Side-chain replacements in a nanobody against PhoU

The target was the phosphate-specific transport system accessory protein PhoU from Cyanophyceae.

Target sequence: MTISYSLNESKQFKHRSRRLEQDLLLMGALVEQSFRLAHSSLFQREIGAAEQIPQIDRKIDRFYHQIEIECAELMAIVSPAAQDLRRLSAFMQMVRDLERIGDYAKDISEISLKLFPYPVAHPCLPAIEQMSHHARAMLEASLAALSNLDGTAGPTVHKLDDVVDRAYDEIYQTLASQRNLQGSVEPTILLALTIRHLERMADHATNIAYRVTFIVTGSRKLVKDKGNG

Starting nanobody, numbered sequentially along the chain: QVQLVESGGGLVQAGGSLRLSCAASGSIGRINQMGWYRQAPGKERELVAAILSSGYTYYADSVKGRFTISRDNAKNTVYLQMNSLKPEDTAVYYCNFAIRRRSGGVTYNEQYWGKGTPVTVSS

Predicted structure:
Amino acid sequence: MTISYSLNESKQFKHRSRRLEQDLLLMGALVEQSFRLAHSSLFQREIGAAEQIPQIDRKIDRFYHQIEIECAELMAIVSPAAQDLRRLSAFMQMVRDLERIGDYAKDISEISLKLFPYPVAHPCLPAIEQMSHHARAMLEASLAALSNLDGTAGPTVHKLDDVVDRAYDEIYQTLASQRNLQGSVEPTILLALTIRHLERMADHATNIAYRVTFIVTGSRKLVKDKGNG
Amino acid sequence: QVQLVESGGGLVQAGGSLRLSCAASGSIGRINQMGWYRQAPGKERELVAAILSSGYTYYADSVKGRFTISRDNAKNTVYLQMNSLKPEDTAVYYCNFAIRRRSGGVTYNEQYWGKGTPVTVSS
């Protein structure tokens, strides 16, 4: 096969890749919006906010398929530069991370609807709300890193992930040791699922930050943040 | 530091109506939710209706179309209009306010309860 390398083909590839990045950021904004609405529904008891999430989730699903197809089409172009392959590879991973965060936000909103009728506010809710604030901050930081192409954000996001992981362990132990005063264990089960969802969301947000580092540096790991590098 | 005072309960014939009211007094911060729960003998307390700070309303399936929740924010008062009452609506009705608090850098919802007002619907 004779490779036809032209300025017009290079400009088209560059334009499509730039639009792909913009679509990824738009998808990220929708995921952040779903996360914010789920947070409000559960912790502020604003269960009306959960009604908006199915429509947003359909938009997220459309972006997911659209970006996945475009990534595959751009990767089929013969002889893309190595930087372009890193970018496309990272985008394919990030769109999956974002879709997962959106799914967990929807799951949390469904939990909020089940918890709403229970007459006693669970004592773990304030700690879980703080965990949710941290996970939301991680998503925002990772999307800002993507928008700015900031390959140095990973260590900060990773430190917040450690905070979320510790909160998970502490809240889990508290939930496991509680007695059910209402004769039902459902609230405890639902909150155990909630902290698992938040921990997963935080993990996916951290992955996004690592993918930005990969785009910038070619490294899959944050070796520069540890004492040796 | 918050007191809830309920009124309007009593004995009524099936098909009748009652209007419950509940006023809050004391150190009332940001009210996220006002609502009514009920508890029949031998049963768990269940949510009947709620009105959120946004104006969003919730009704249990068993009361939809028969009960209407409303509020007067100036008086920190919630109302439950109960129409087409049935014997299965017989319960003690409890007023509930969820108030948003901040302590030690942490925000949370604090639940306040009235003492309850009995409602008996005779057949």

All structures and binding outcomes here were predicted computationally, and none was measured in an assay.

Round 1. The S103Y variant was assessed first, and its predicted binding was far weaker than that of the starting design, which remained the parent sequence. Binder S103, in CDR3, had no stable contact with PhoU, yet with tyrosine there the nanobody could not be placed reliably. The contacts did not explain this loss.

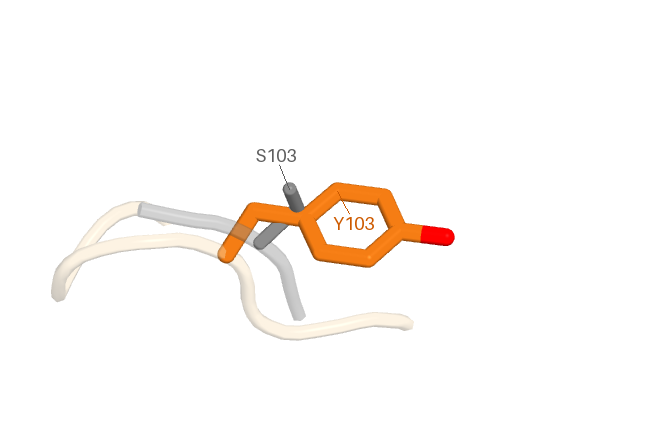
S103Y, with the old side chain gray and the new one orange; target residues, blue in close-ups, are too distant to appear here. In every panel, a dashed line is a polar contact in that particular model; the description keeps to bonds found in a majority of the models.

Round 2. For this binder, A50L severely hindered predicted binding. A50, in CDR2, had rested against target F116, and the leucine variant had no well-defined binding mode. Several other binder side chains surrounded the same ring, so there was probably little room for more than alanine's methyl group.

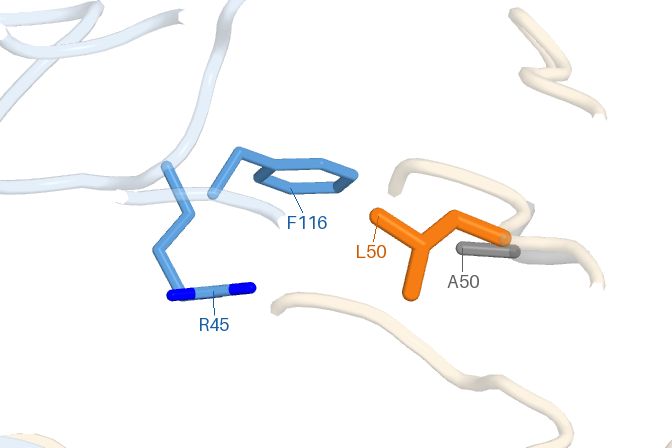
A50L laid onto the parent's pose, with target R45 and F116.

Round 3. Y56E rendered the binder far less potent at binding PhoU in the prediction. The CDR2 tyrosine had lain against target I47, G48 and E51 and hydrogen-bonded to E51. Glutamate gave no convincing complex, plausibly because it removed the ring's packing surface and brought a negative charge close to an acidic partner.

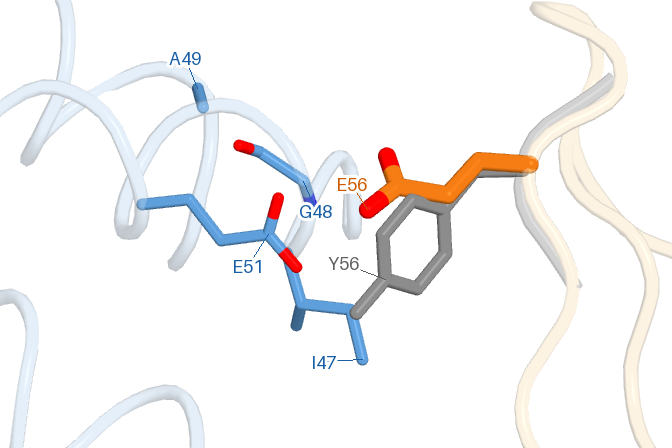
Y56E laid onto the parent's pose, with target I47, G48, A49 and E51.

Round 4. With L52Y, predicted affinity was sharply lowered relative to the parent sequence. L52, in CDR2, had fitted against target E46 and F116, whereas the variant's placement was uncertain. A longer, rigid aromatic side chain may not have fitted the space that leucine occupied.

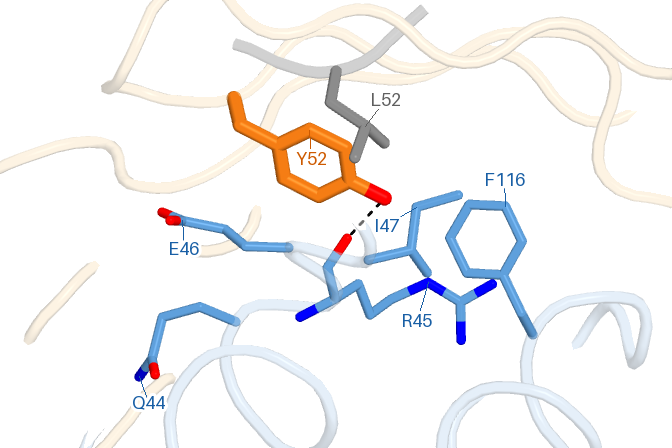
L52Y with target Q44, R45, E46, I47 and F116.

Round 5. The S54G variant showed greatly reduced binding in the model. The CDR2 serine had formed a hydrogen bond with target E46, and no dependable arrangement emerged with glycine. Losing the hydroxyl, loosening the loop, or both could have been responsible.

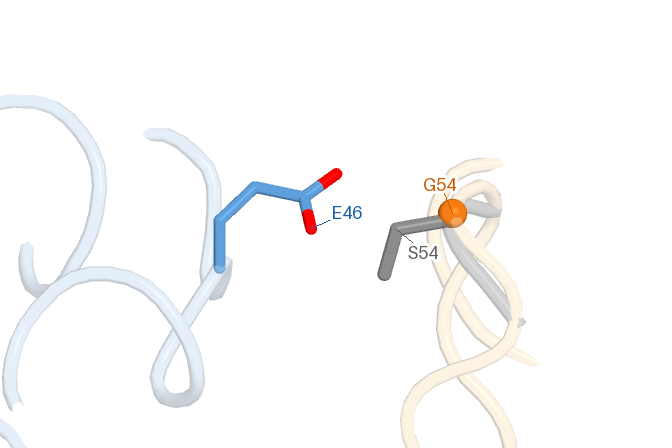
S54G laid onto the parent's pose, with target E46.

Round 6. When N109L was assessed, its predicted binding was stronger than that of the parent sequence. In CDR3, N109 had hydrogen-bonded to the backbone of target F43. Leucine gave up that bond and settled against target R45 and V120, while binder Q111 gained a hydrogen bond to the V120 backbone. Valine and the aliphatic stem of arginine both offer nonpolar surface, so the new packing and the neighbouring bond probably outweighed what was lost. N109L was carried forward.

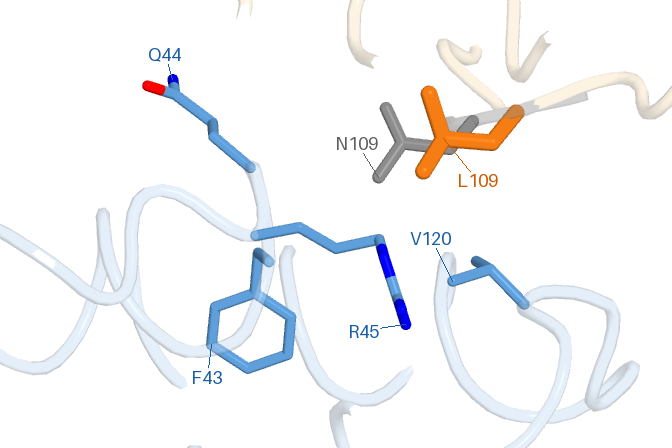
N109L with target F43, Q44, R45 and V120.

Round 7. On the new parent sequence, N32Y strongly hindered modelled binding. N32, in CDR1, had made a hydrogen bond to the backbone of target Q44, and the tyrosine variant found no clear position on PhoU. A backbone partner has little freedom to adjust, and the much larger side chain probably could not reproduce the bond's geometry.

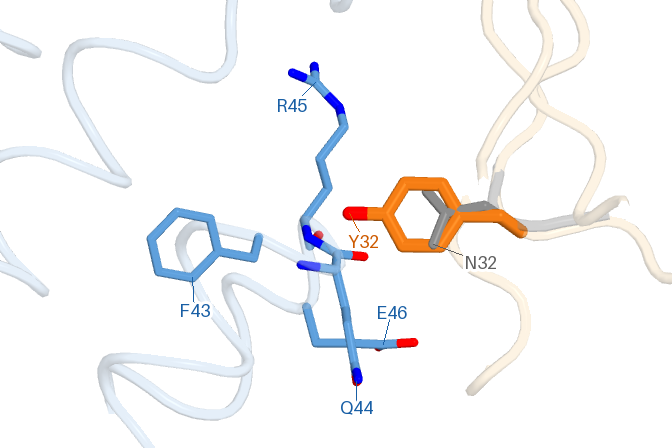
N32Y laid onto the parent's pose, with target F43, Q44, R45 and E46.

Round 8. N32E left the nanobody a far less potent binder by prediction. Where N32 had bonded to the target Q44 backbone, glutamate yielded no trustworthy complex. Its carboxylate cannot donate a hydrogen bond and might also have been repelled by target E46. Together, the two replacements suggested that this position depended on a short, neutral polar group.

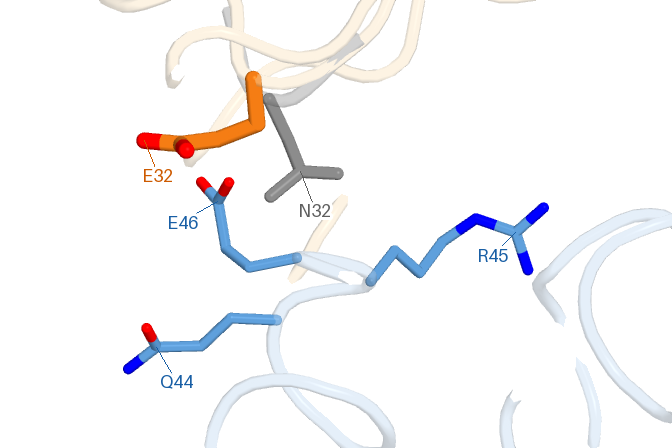
N32E laid onto the parent's pose, with target Q44, R45 and E46.

Round 9. With R100L, computed affinity was lowered relative to the parent sequence. In the starting design, this CDR3 arginine had bonded to the backbone of target F43 and formed a salt bridge with target E129, but in the current parent it only grazed target F43 and Q44. Leucine kept just a faint contact with Q44, and binder Q111 lost its bond to the target V120 backbone. The cost may therefore have been indirect, arising from a shift in the loop.

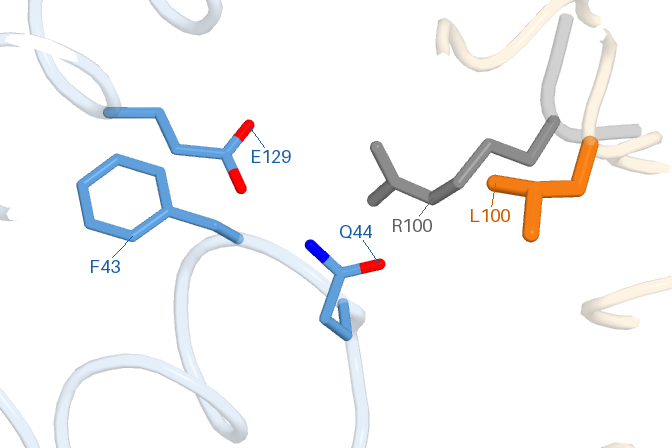
R100L with target F43, Q44 and E129.

Round 10. The A98V variant showed improved predicted binding. A98, in CDR3, had made no lasting contact with PhoU, while valine reached target V120. Its added methyl groups probably filled a small gap beside the nonpolar surface already used by binder L109. A98V joined N109L in the parent sequence.

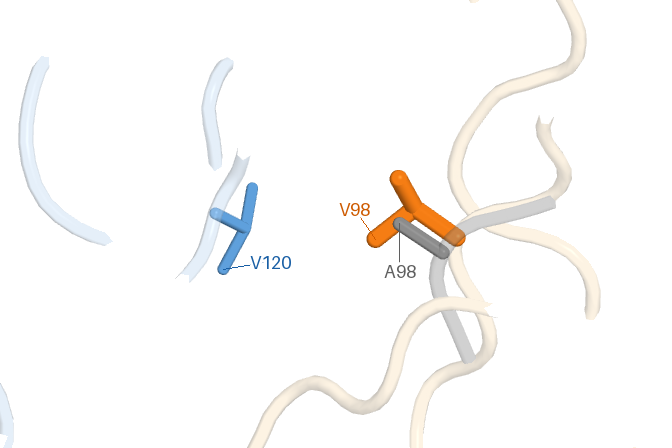
A98V with target V120.

Round 11. The variant assessed here was Y58S, and its computed binding was far weaker than that of the parent sequence. Y58, in CDR2, had leaned on target I47 and F116; with serine, the binding mode was unresolved. Serine retains a hydroxyl but lacks the ring, which suggested that tyrosine's reach and broad hydrophobic face were what mattered.

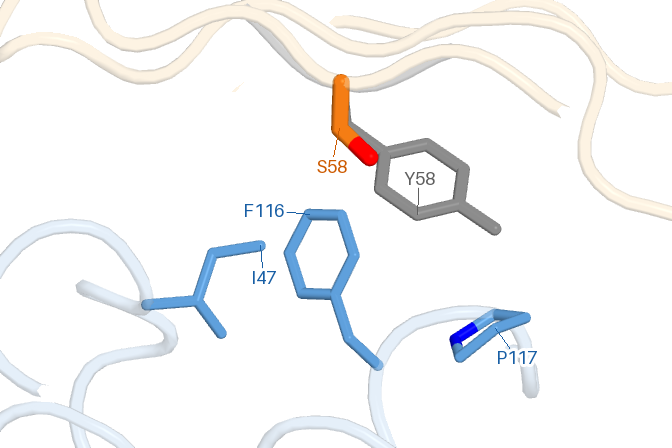
Y58S laid onto the parent's pose, with target I47, F116 and P117.

Round 12. For this binder, G29S was roughly binding-neutral in the prediction. Neither glycine nor serine at this CDR1 position engaged PhoU consistently, and the loop apparently accommodated the small side chain. The replacement was not kept.

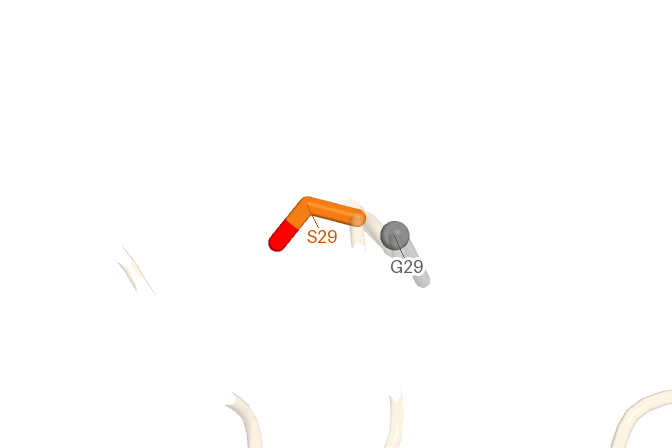
G29S, with no target residue near enough to be drawn.

Round 13. L52P was predicted to render the nanobody much less potent at binding. The CDR2 leucine's packing against target E46 and F116 gave way to a marginal contact between proline and target R45. Proline may have distorted the backbone as well as shortening the side chain's reach. Since tyrosine had also fared badly, the site appeared to favor leucine's particular size and shape.

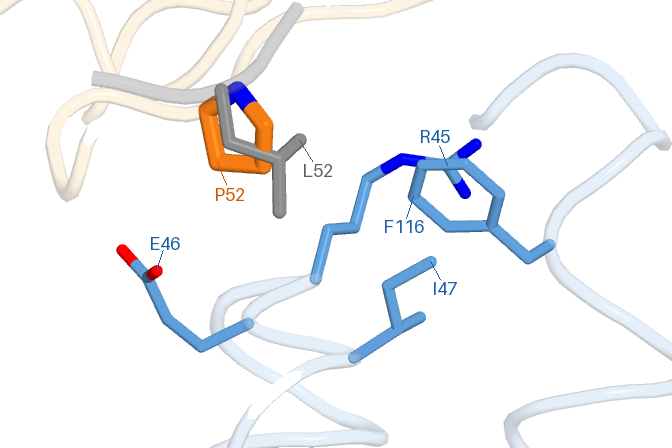
L52P with target R45, E46, I47 and F116.

Round 14. With R102P, expected affinity was raised relative to the parent sequence. Neither residue at this CDR3 position held a contact with PhoU, but others in the loop gained them. Binder R100 now lay against target Q44, the backbone of binder G105 hydrogen-bonded to target H133, and binder V106 met target E129. Proline restricts backbone rotation and may have favored a loop shape that brought these residues to the target. R102P was kept.

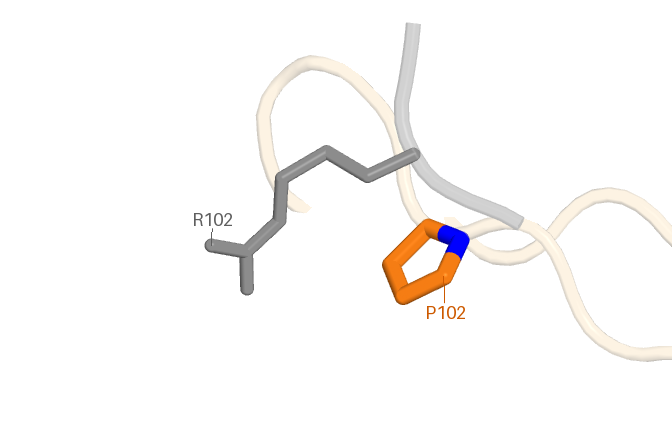
R102P, with no target residue near enough to be drawn.

The best design overall was A98V+R102P+N109L. Its predicted binding was far better than that of the starting nanobody, and its interface was modelled with confidence.

Final sequence: QVQLVESGGGLVQAGGSLRLSCAASGSIGRINQMGWYRQAPGKERELVAAILSSGYTYYADSVKGRFTISRDNAKNTVYLQMNSLKPEDTAVYYCNFVIRRPSGGVTYLEQYWGKGTPVTVSS

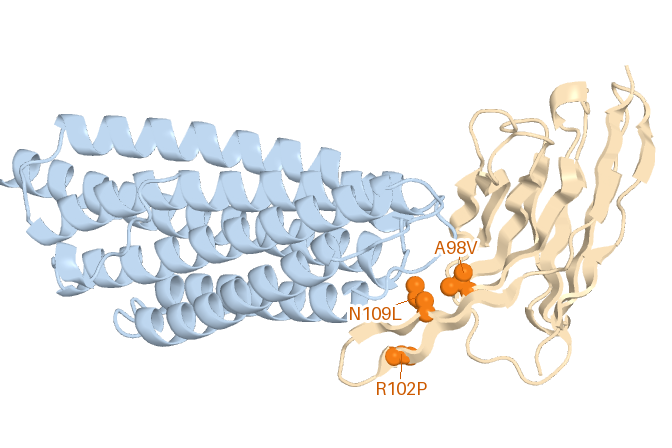
The whole final complex, with the target pale blue, the binder pale orange and the side chains changed by A98V+R102P+N109L as orange spheres.

The predictions favored a close fit around target F116, supplied by binder Q33, L47, A50, L52 and Y58. Among the side chains tried, that meant a small one at 50, leucine at 52 and an aromatic ring at 58, with another tyrosine at 56 covering target I47, G48 and E51. They also favored short, neutral polar residues at binder positions 32 and 54, although the bond from S54 to target E46 was absent from the final model. Binder framework residues Y37 and W113 lay against target P119 but were never varied.

In CDR3, the predictions favored modest aliphatic side chains at 98 and 109 and proline at 102. The individual contacts shifted as the loop changed: in the final model, binder L109 still met target R45, but binder Q111, rather than V98 or L109, covered target V120. Binder residues G105 to Y108 ran along target P126, E129, Q130 and H133, with T107 hydrogen-bonding to E129.

The changes the predictions argued against in the binder were added bulk or proline among the residues facing target F116, loss of either CDR2 tyrosine ring, glutamate or tyrosine at 32, and glycine at 54. All the predicted gains came from CDR3, but R100L and S103Y showed that a position with little or no direct contact was not necessarily free to change.